# Edits to a minibinder against a DUF2750 domain-containing protein

The target was a DUF2750 domain-containing protein from *Anaerococcus*, and the sequence used may represent a single domain of it. The site comprised two β-strands, their adjoining loops and a nearby helical surface. All structures and effects on binding described here were predicted by computation, and none was measured experimentally.

Target sequence: MENFKKYTIEDLSPEPLFIVDISWNNKGLKVSLESESGLDKIGILFDETVYLYQDTAEFCKPSWDIDSESDYYPFYYSEKSDMIDRLKEDVDHVRDDEIIHFVIIGLDDVVDVLTTDLPKIFKL

Starting minibinder, 85 residues: MLSVEFELVDDDDVYEIKAYLEEDDDGGRRVVVRITDEDGDSSNTAYPAPDSVVTPADLFNAALDAVREMLPGASTQTFFLFPPR

Modelled complex:
């Protein structure tokens, strides 16, 4: 993913994270993550406009290679992606919108979120 | 709640597909499509429902779109598609 930048978070443990819950209600889209040890628990809240999310396991085609011998980092974003392009092709009224593609890389799956603003991230 | 469920068979692989409309407290509607493999692992997509999505056939078409997007390499040949509810 050549256009993606790391979304930096202070004091993030190097442990891989599992995506353990995805909840979308009138307060926004919330994604919850936990480390295998259980010592790190992270909530991610998209409380602005969300156009879609996609949670992709390995039997499907994740947007990001989960298998890694390199440095693991769970949060990336871009303003240019194939997923954004497909959304703008399919939905006329968002064609001129500025869209952010946020990527959450879990150990077992990847969550993609197309949204207008970067999320709020917090320790649980 | 409006929903459809069916199986997609692609060669030796069997997938359970469920699509439904989800409502929030403010009356917003979302299309959700879940694809589950034989091991019980699932992939999902969700987005605000267009006003045109009102029937089981609309959900079935949304499910097919999600399969095409998320399950690349799926054959154009599918064997056990049950009709939508």
């Amino acid at each position: 993913m050549e256009n993606f930048k790391k979304y930096t978070i202070e004091d993030l443990s190097p442990e891989p994270l599992f995506i353990v819950d995805i909840s979308w209600n009138n307060k926004g889209l919330k994604v919850s993550l936990e480390s295998e040890s259980g010592l790190d628990k992270i909530g991610i809240l998209f409380d602005e406009t969300v156009y879609l999310y996609q949670d992709t396991a390995e039997f499907c085609k994740p947007s990001w290679d989960i298998d890694s011998e390199s440095d693991y980092y769970p949060f990336y974003y871009s303003e240019k992606s194939d997923m954004i392009d497909r959304l703008k092709e399919d939905v006329d009224h968002v064609r001129d919108d500025e869209i952010i593609h946020f990527v959450i890389i879990g150990l077992d799956d990847v969550v993609d979120v197309l949204t207008t603003d970067l999320p709020k991230i917090f320790k649980l | 709640m409006l929903s459809v469920e069916f199986e997609l068979v692609d060669d030796d692989d069997v997938y359970e597909i469920k699509a439904y409309l989800e409502e929030d407290d403010d009356g917003g509607r979302r299309v959700v499509v879940r694809i589950t493999d034989e091991d019980g692992d699932s992939s999902n997509t969700a987005y605000p429902a267009p006003d045109s999505v009102v029937t089981p056939a609309d959900l079935f078409n949304a499910a097919l779109d999600a399969v095409r997007e998320m399950l690349p390499g799926a054959s154009t040949q599918t064997f056990f598609l049950f009709p939508p509810r």

In the starting model, the binder's fourth strand paired with a target strand through backbone hydrogen bonds, from binder Asn44 to target Asp55 and from binder Ala46 to target Tyr53. On one side, binder Tyr15, Ile35, Asp37, Asp41 and Leu71 surrounded target Phe59. On the other, binder Arg30, Ala46 and Pro48 lay against target Trp24.

A script chose the edits, all of which were in the binder. Each candidate was built from and compared with the best design up to that point, called the parent.

## The paired strand and its flanking contacts

A46I+L71N sent computed binding sharply down. In the parent, binder Ala46 sat on the fourth strand against target Trp24 and Tyr53, while Leu71, in the binder's helix, rested on target Phe59 and Cys60. The candidate had no reliable pose. A branched isoleucine may have crowded the strand pairing, and a polar asparagine may have suited the nonpolar patch poorly, but the two effects could not be separated.

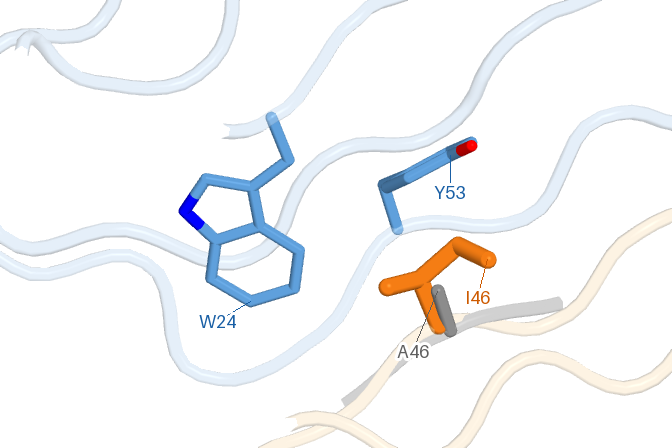
A46I beside target Trp24 and Tyr53, with the old side chain in gray, the new one in orange and target residues in blue. These views use one predicted model apiece and draw its polar contacts as dashes; the text goes by what most predictions agree on, which may be fewer bonds.

D37V+P72K was expected to hurt binding severely. Asp37, on the binder's third strand, had touched target Phe59, and binder Pro72 had lain against target Lys61. The model could no longer place the binder with confidence. Although valine is a plausible neighbor for an aromatic ring, its effect was confounded with that of a new positive charge near the target lysine.

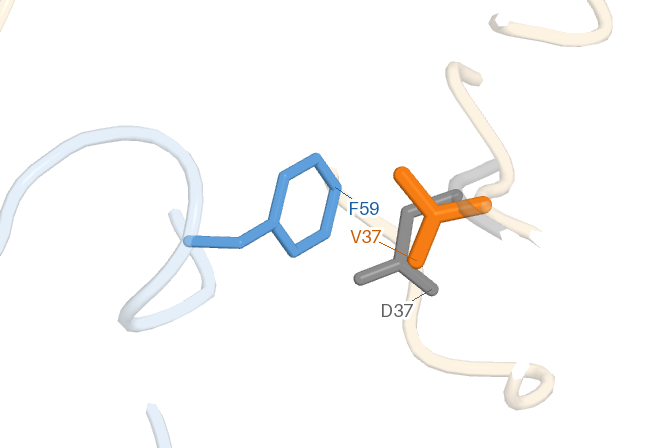
D37V next to target Phe59.

With Y47M, the design was far less likely to bind, by the model. Binder Tyr47 had packed against target Leu52 along the paired strand, and no dependable arrangement emerged with methionine. In this parent, a flexible chain may have been a poor substitute for the broad, rigid ring.

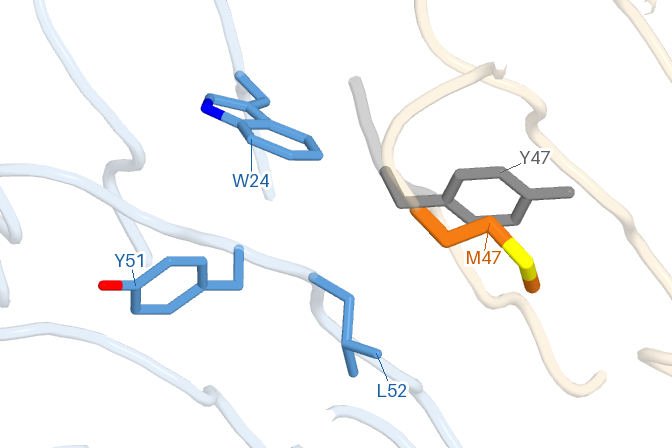
Y47M with target Trp24, Tyr51 and Leu52.

The modelled interface deteriorated greatly with D25V+E69R. Binder Asp25, in a loop, had only grazed target Asn26, whereas Glu69, in the binder's helix, had formed a salt bridge with target Arg86. The candidate's position on the target was uncertain. Replacing an attractive charge pair with two arginines was the likelier cause, though the loop edit could have contributed.

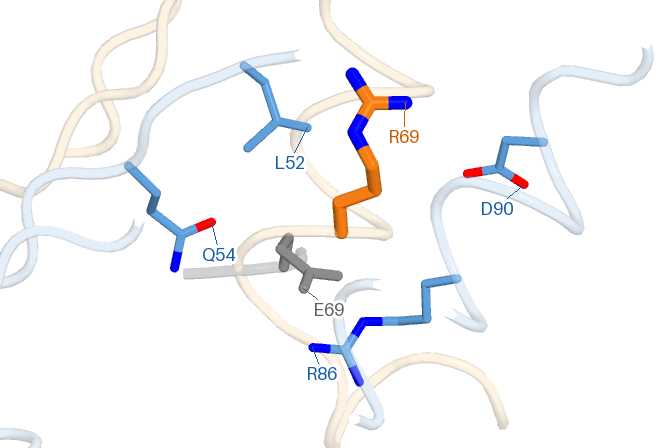
E69R near target Leu52, Gln54, Arg86 and Asp90.

## Contacts with target Asp55, Phe59 and Arg86

N44K left computed binding essentially unchanged. Binder Lys44 preserved the backbone hydrogen bond that asparagine had made with target Asp55, and it added packing against target Tyr53. Because a main-chain bond needs no particular side chain, the tolerance was understandable. The extra contact brought no evident benefit, and the edit was not retained.

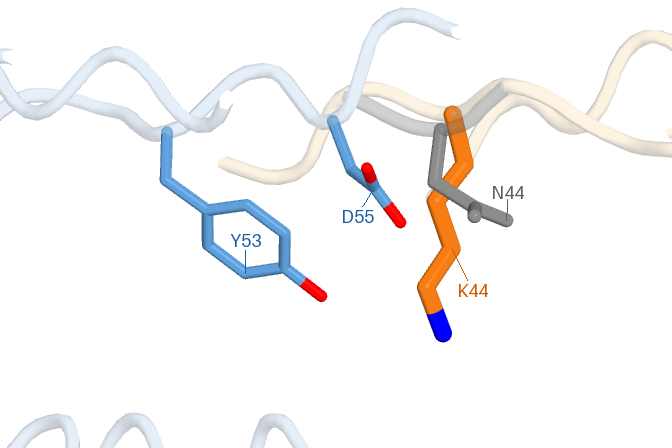
N44K alongside target Tyr53 and Asp55.

E69L+L71V was inferior by the score. Leucine at binder position 69 could not form the salt bridge with target Arg86, and valine at position 71 offered less reach toward target Phe59 and Cys60. Either change could have weakened the hold of the binder's helix. With the resulting pose in doubt, neither could be singled out.

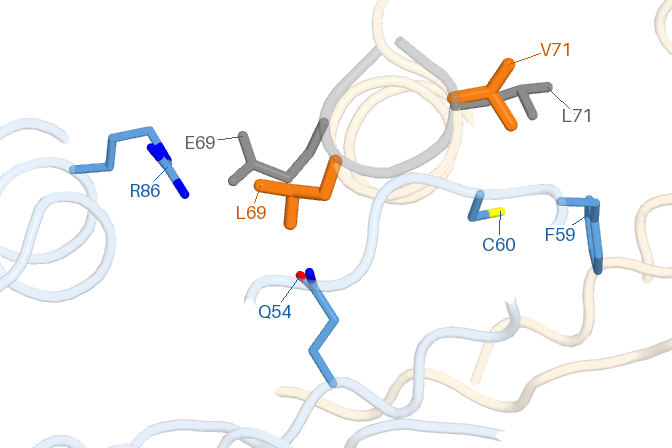
E69L+L71V, laid onto the parent's pose, with target Gln54, Phe59, Cys60 and Arg86.

Computed binding fell steeply with S43A. Ser43, on the binder's fourth strand, had hydrogen-bonded to the backbone of target Ala57 and touched target Cys60. Alanine lacks only the hydroxyl group, yet the model found no convincing placement. That hydroxyl probably helped secure the end of the paired strand in the parent's binding arrangement.

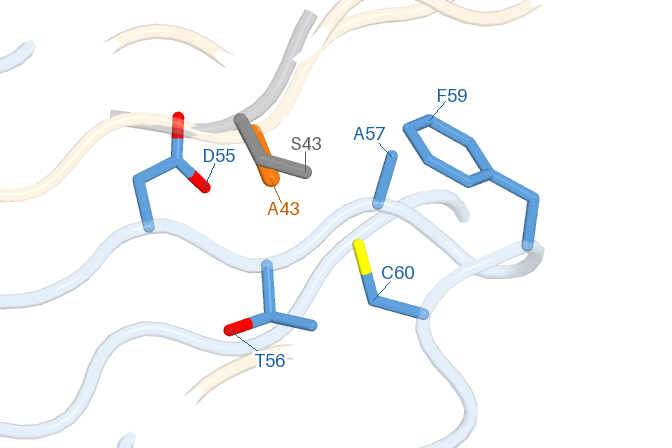
S43A beside target Asp55, Thr56, Ala57, Phe59 and Cys60.

I35G made the design much less likely to bind, by the model. Ile35, on the binder's third strand, had been part of the wall around target Phe59, and without it the complex was poorly defined. Glycine removes the whole hydrophobic side chain and tends to destabilize β-strands, so both the contact and the sheet supporting it may have suffered.

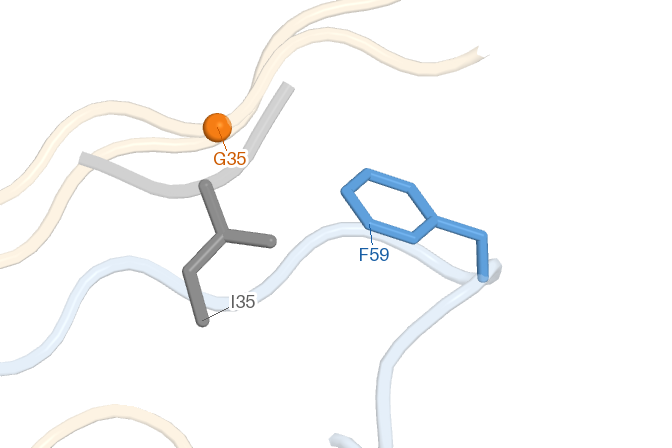
I35G, laid onto the parent's pose, with target Phe59.

For E69K, the score was far inferior to the parent's. The edit put a positive charge where binder Glu69 had paired with target Arg86, and no trustworthy pose remained. This single substitution supported the reading of the earlier arginine and leucine candidates: the binder appeared to need an acidic side chain here.

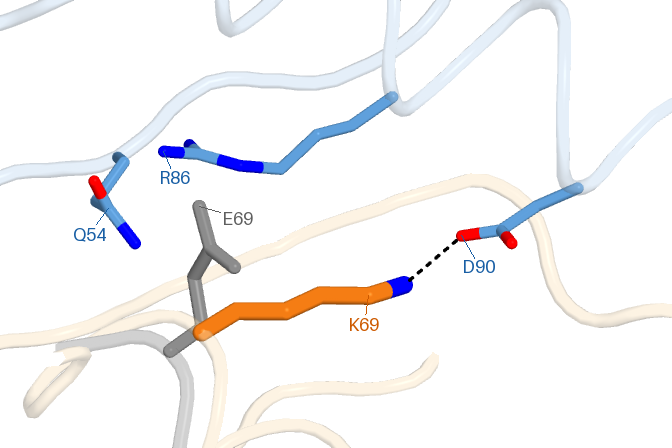
E69K near target Gln54, Arg86 and Asp90.

## The binder's acidic loop and helix end

D24Y+D26E was expected to hurt binding. Position 24, on the binder's second strand, made no persistent target contact as either aspartate or tyrosine. In the adjacent loop, binder Asp26 had packed against target Asn26, which the longer glutamate only brushed. Binder Leu71 also lost its contact with target Phe59, suggesting a small shift across the interface that could not be assigned to either edit.

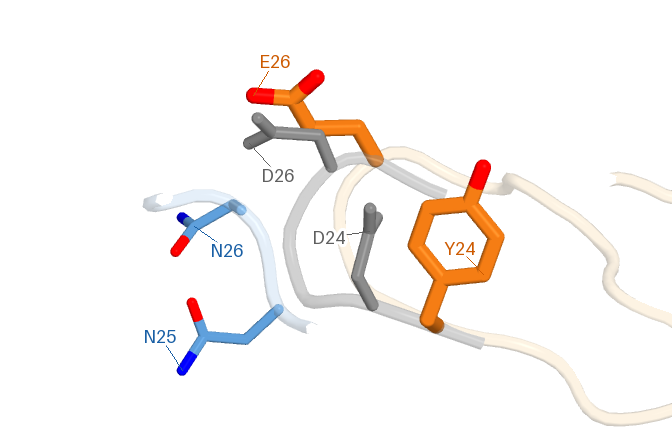
D24Y+D26E with target Asn25 and Asn26.

L71Y caused a large deterioration of the modelled interface. Binder Leu71 had fitted against target Phe59 and Cys60, but the tyrosine candidate could not be positioned reliably. The larger, hydroxyl-bearing ring may not have fitted that space. Together with the asparagine and valine candidates, both of which carried second edits, this suggested a preference for leucine's size and shape.

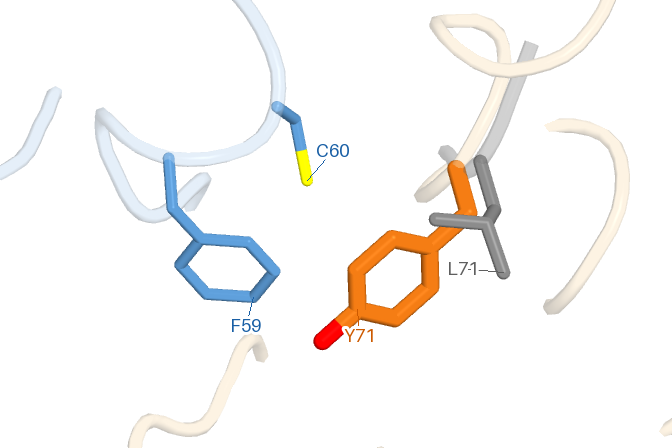
L71Y next to target Phe59 and Cys60.

D24L lowered computed binding by a wide margin. Binder Asp24 had no lasting contact with the target, yet the leucine candidate lacked a credible pose. The contacts did not explain this result. An indirect effect on the neighboring binder loop was possible.

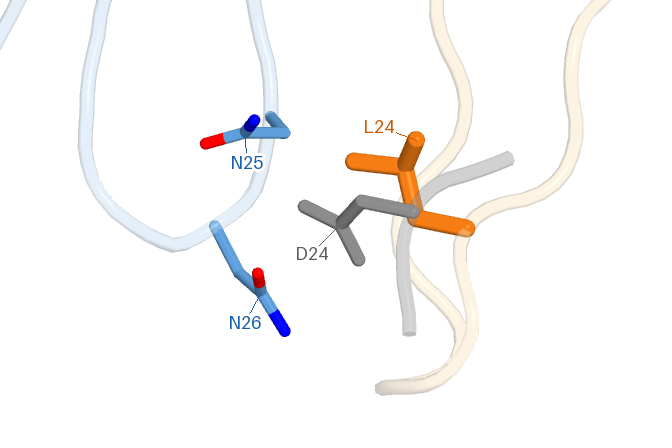
D24L with target Asn25 and Asn26.

On its own, P72K was expected to hurt binding badly. It replaced the binder proline lying against target Lys61 with another lysine, and the pose became uncertain, plausibly through repulsion between like charges. This edit was sufficient to account for the earlier D37V+P72K result, which left the effect of valine at binder position 37 unknown.

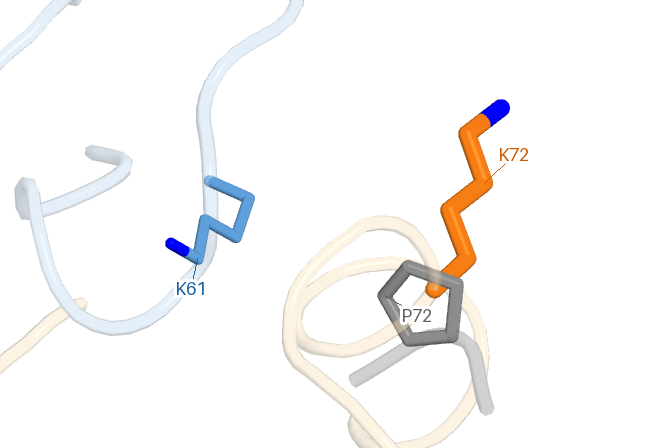
P72K beside target Lys61.

## Along the binder's fourth strand

Y47V left the design far less likely to bind, by the model. The packing of binder Tyr47 on target Leu52 gave way to an ill-defined complex. Valine generally suits β-strands, but it is short. As with methionine, losing the ring's surface seemed costly in this parent.

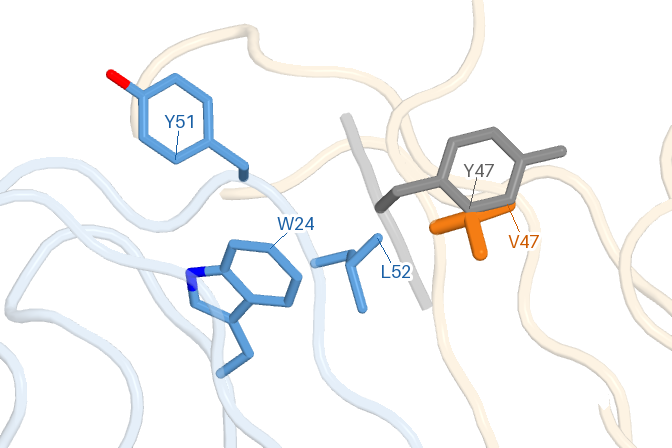
Y47V, laid onto the parent's pose, with target Trp24, Tyr51 and Leu52.

D24F+Y47W proved inferior by the score. Binder Trp47 still packed against target Leu52, and binder Phe24, like the aspartate it replaced, made no consistent target contact. The contacts therefore offered no clear explanation. Since every candidate altered at binder position 24 had fared worse, the loss could not be attributed specifically to tryptophan.

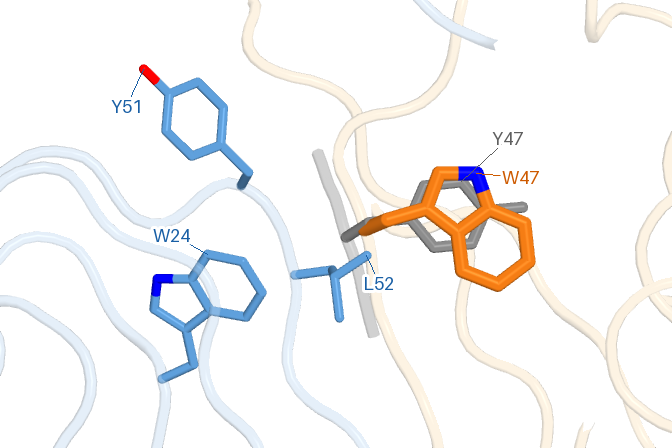
Y47W with target Trp24, Tyr51 and Leu52.

With P48L, computed binding went up. Binder Pro48 had packed against target Trp24 and Tyr51. Leucine kept the Trp24 contact and exchanged the packing on Tyr51 for a backbone hydrogen bond to that residue. Proline has no amide hydrogen to donate, so its replacement probably allowed the strand pairing to extend. Binder Glu69 no longer packed against target Arg86, although their salt bridge remained. This candidate became the parent.

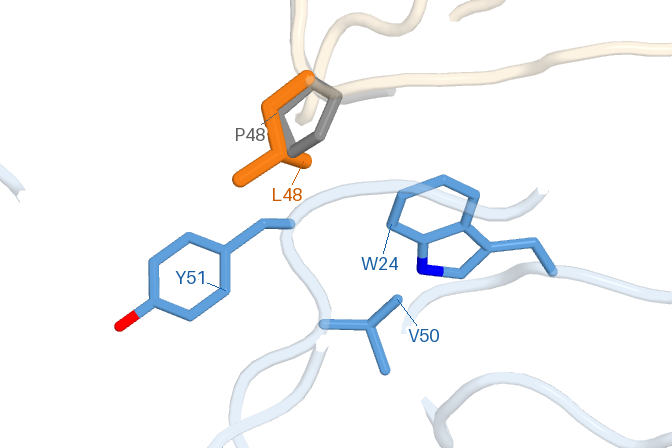
P48L beside target Trp24, Val50 and Tyr51.

S43W made no appreciable difference to computed binding. Binder Ser43 had hydrogen-bonded to target Ala57 and touched Cys60, whereas the tryptophan had no stable target contact and the binder adopted a different pose. The similar score thus described another arrangement and did not show that tryptophan could do the serine's job. The parent was kept.

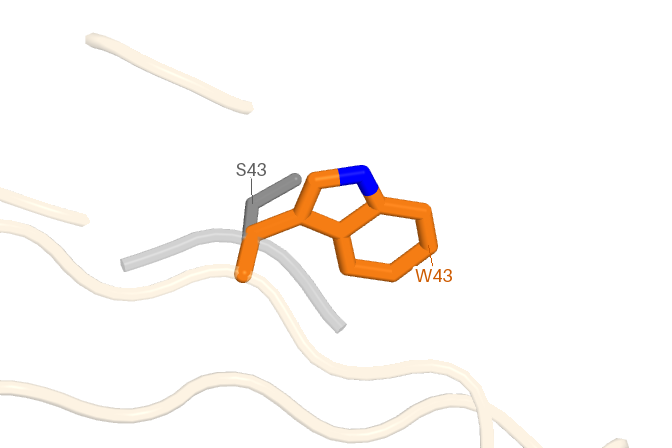
S43W, with the old binder laid onto the new pose and no target residue close enough to be drawn.

The modelled interface improved with Y47M+P72W. Where binder Tyr47 had packed on target Leu52, methionine made only glancing contact with target Trp24, Tyr51 and Leu52. Binder Pro72 had lain against target Cys60 and Lys61 in this parent, but tryptophan merely skimmed Lys61. Elsewhere, binder Leu48 gained packing on target Tyr51, and binder Ser43 and Met70 lost theirs on target Cys60.

Neither new side chain made a substantial contact, so the gain may have come from a subtle reseating of the binder. Y47M had been strongly unfavorable in the starting design, which showed that its outcome depended on context, whether Leu48, Trp72 or both. Neither edit could be credited alone, and both were carried forward.

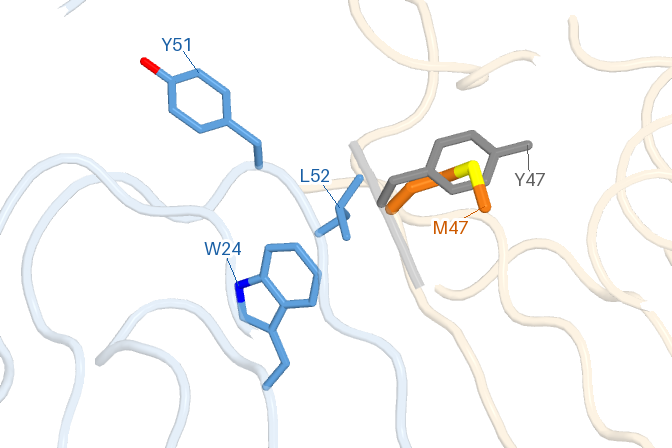
Y47M with target Trp24, Tyr51 and Leu52.

## The assembled interface

The best design overall carried Y47M+P48L+P72W. It was far superior to the starting design by the score, and its interface was predicted with confidence.

Final sequence: MLSVEFELVDDDDVYEIKAYLEEDDDGGRRVVVRITDEDGDSSNTAMLAPDSVVTPADLFNAALDAVREMLWGASTQTFFLFPPR

Several unedited binder residues made contacts absent from the starting model. Asp26 hydrogen-bonded to target Asn26, Glu69 touched target Gln54, and Met70 touched target Thr56. The binder's C-terminal loop also engaged the target, with Phe79 on target Leu52, Arg86 and Leu87, Leu81 on target Tyr51, Leu87 and Val91, and Phe82 on target His93 and Val94.

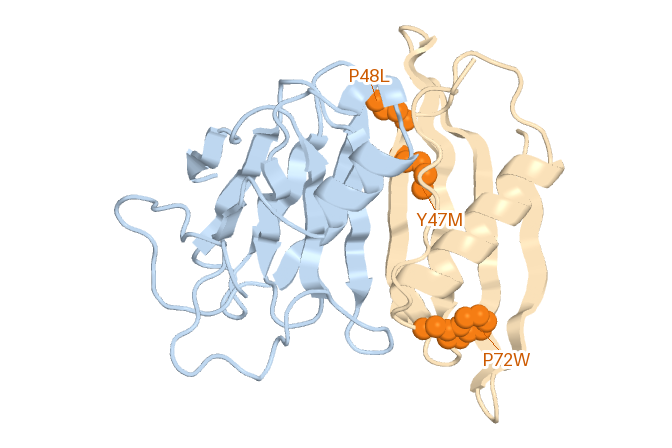
The whole final complex, with the target in pale blue, the binder in pale orange and the side chains that differ from the start as orange spheres.

## What the target wants from a binder

The predictions favored a binder strand paired with target Tyr51, Tyr53 and Asp55 through the backbones of binder positions 48, 46 and 44. Position 48 was better served by leucine, which could both hydrogen-bond and pack against target Trp24 and Tyr51, than by proline. Position 44 accepted asparagine or lysine. In this pose, serine was favored at position 43 for its bond to target Ala57. The best design also kept a small alanine at 46, although that position was never varied alone.

Beside the strand, the predictions favored hydrophobic cover for target Phe59 from binder Ile35 and Leu71, and an acidic residue at binder position 69 opposite target Arg86. The nonpolar binder residues Phe79, Leu81 and Phe82 covered the target's helical surface in the final model, but their contribution was not tested.

The model disfavored a positive charge at binder position 69 or 72, glycine at 35, alanine at 43, tyrosine at 71 and, for unclear reasons, hydrophobic replacements of Asp24. It also disfavored giving up binder Tyr47 in the starting design, and methionine there was part of a predicted gain only alongside Leu48 and Trp72.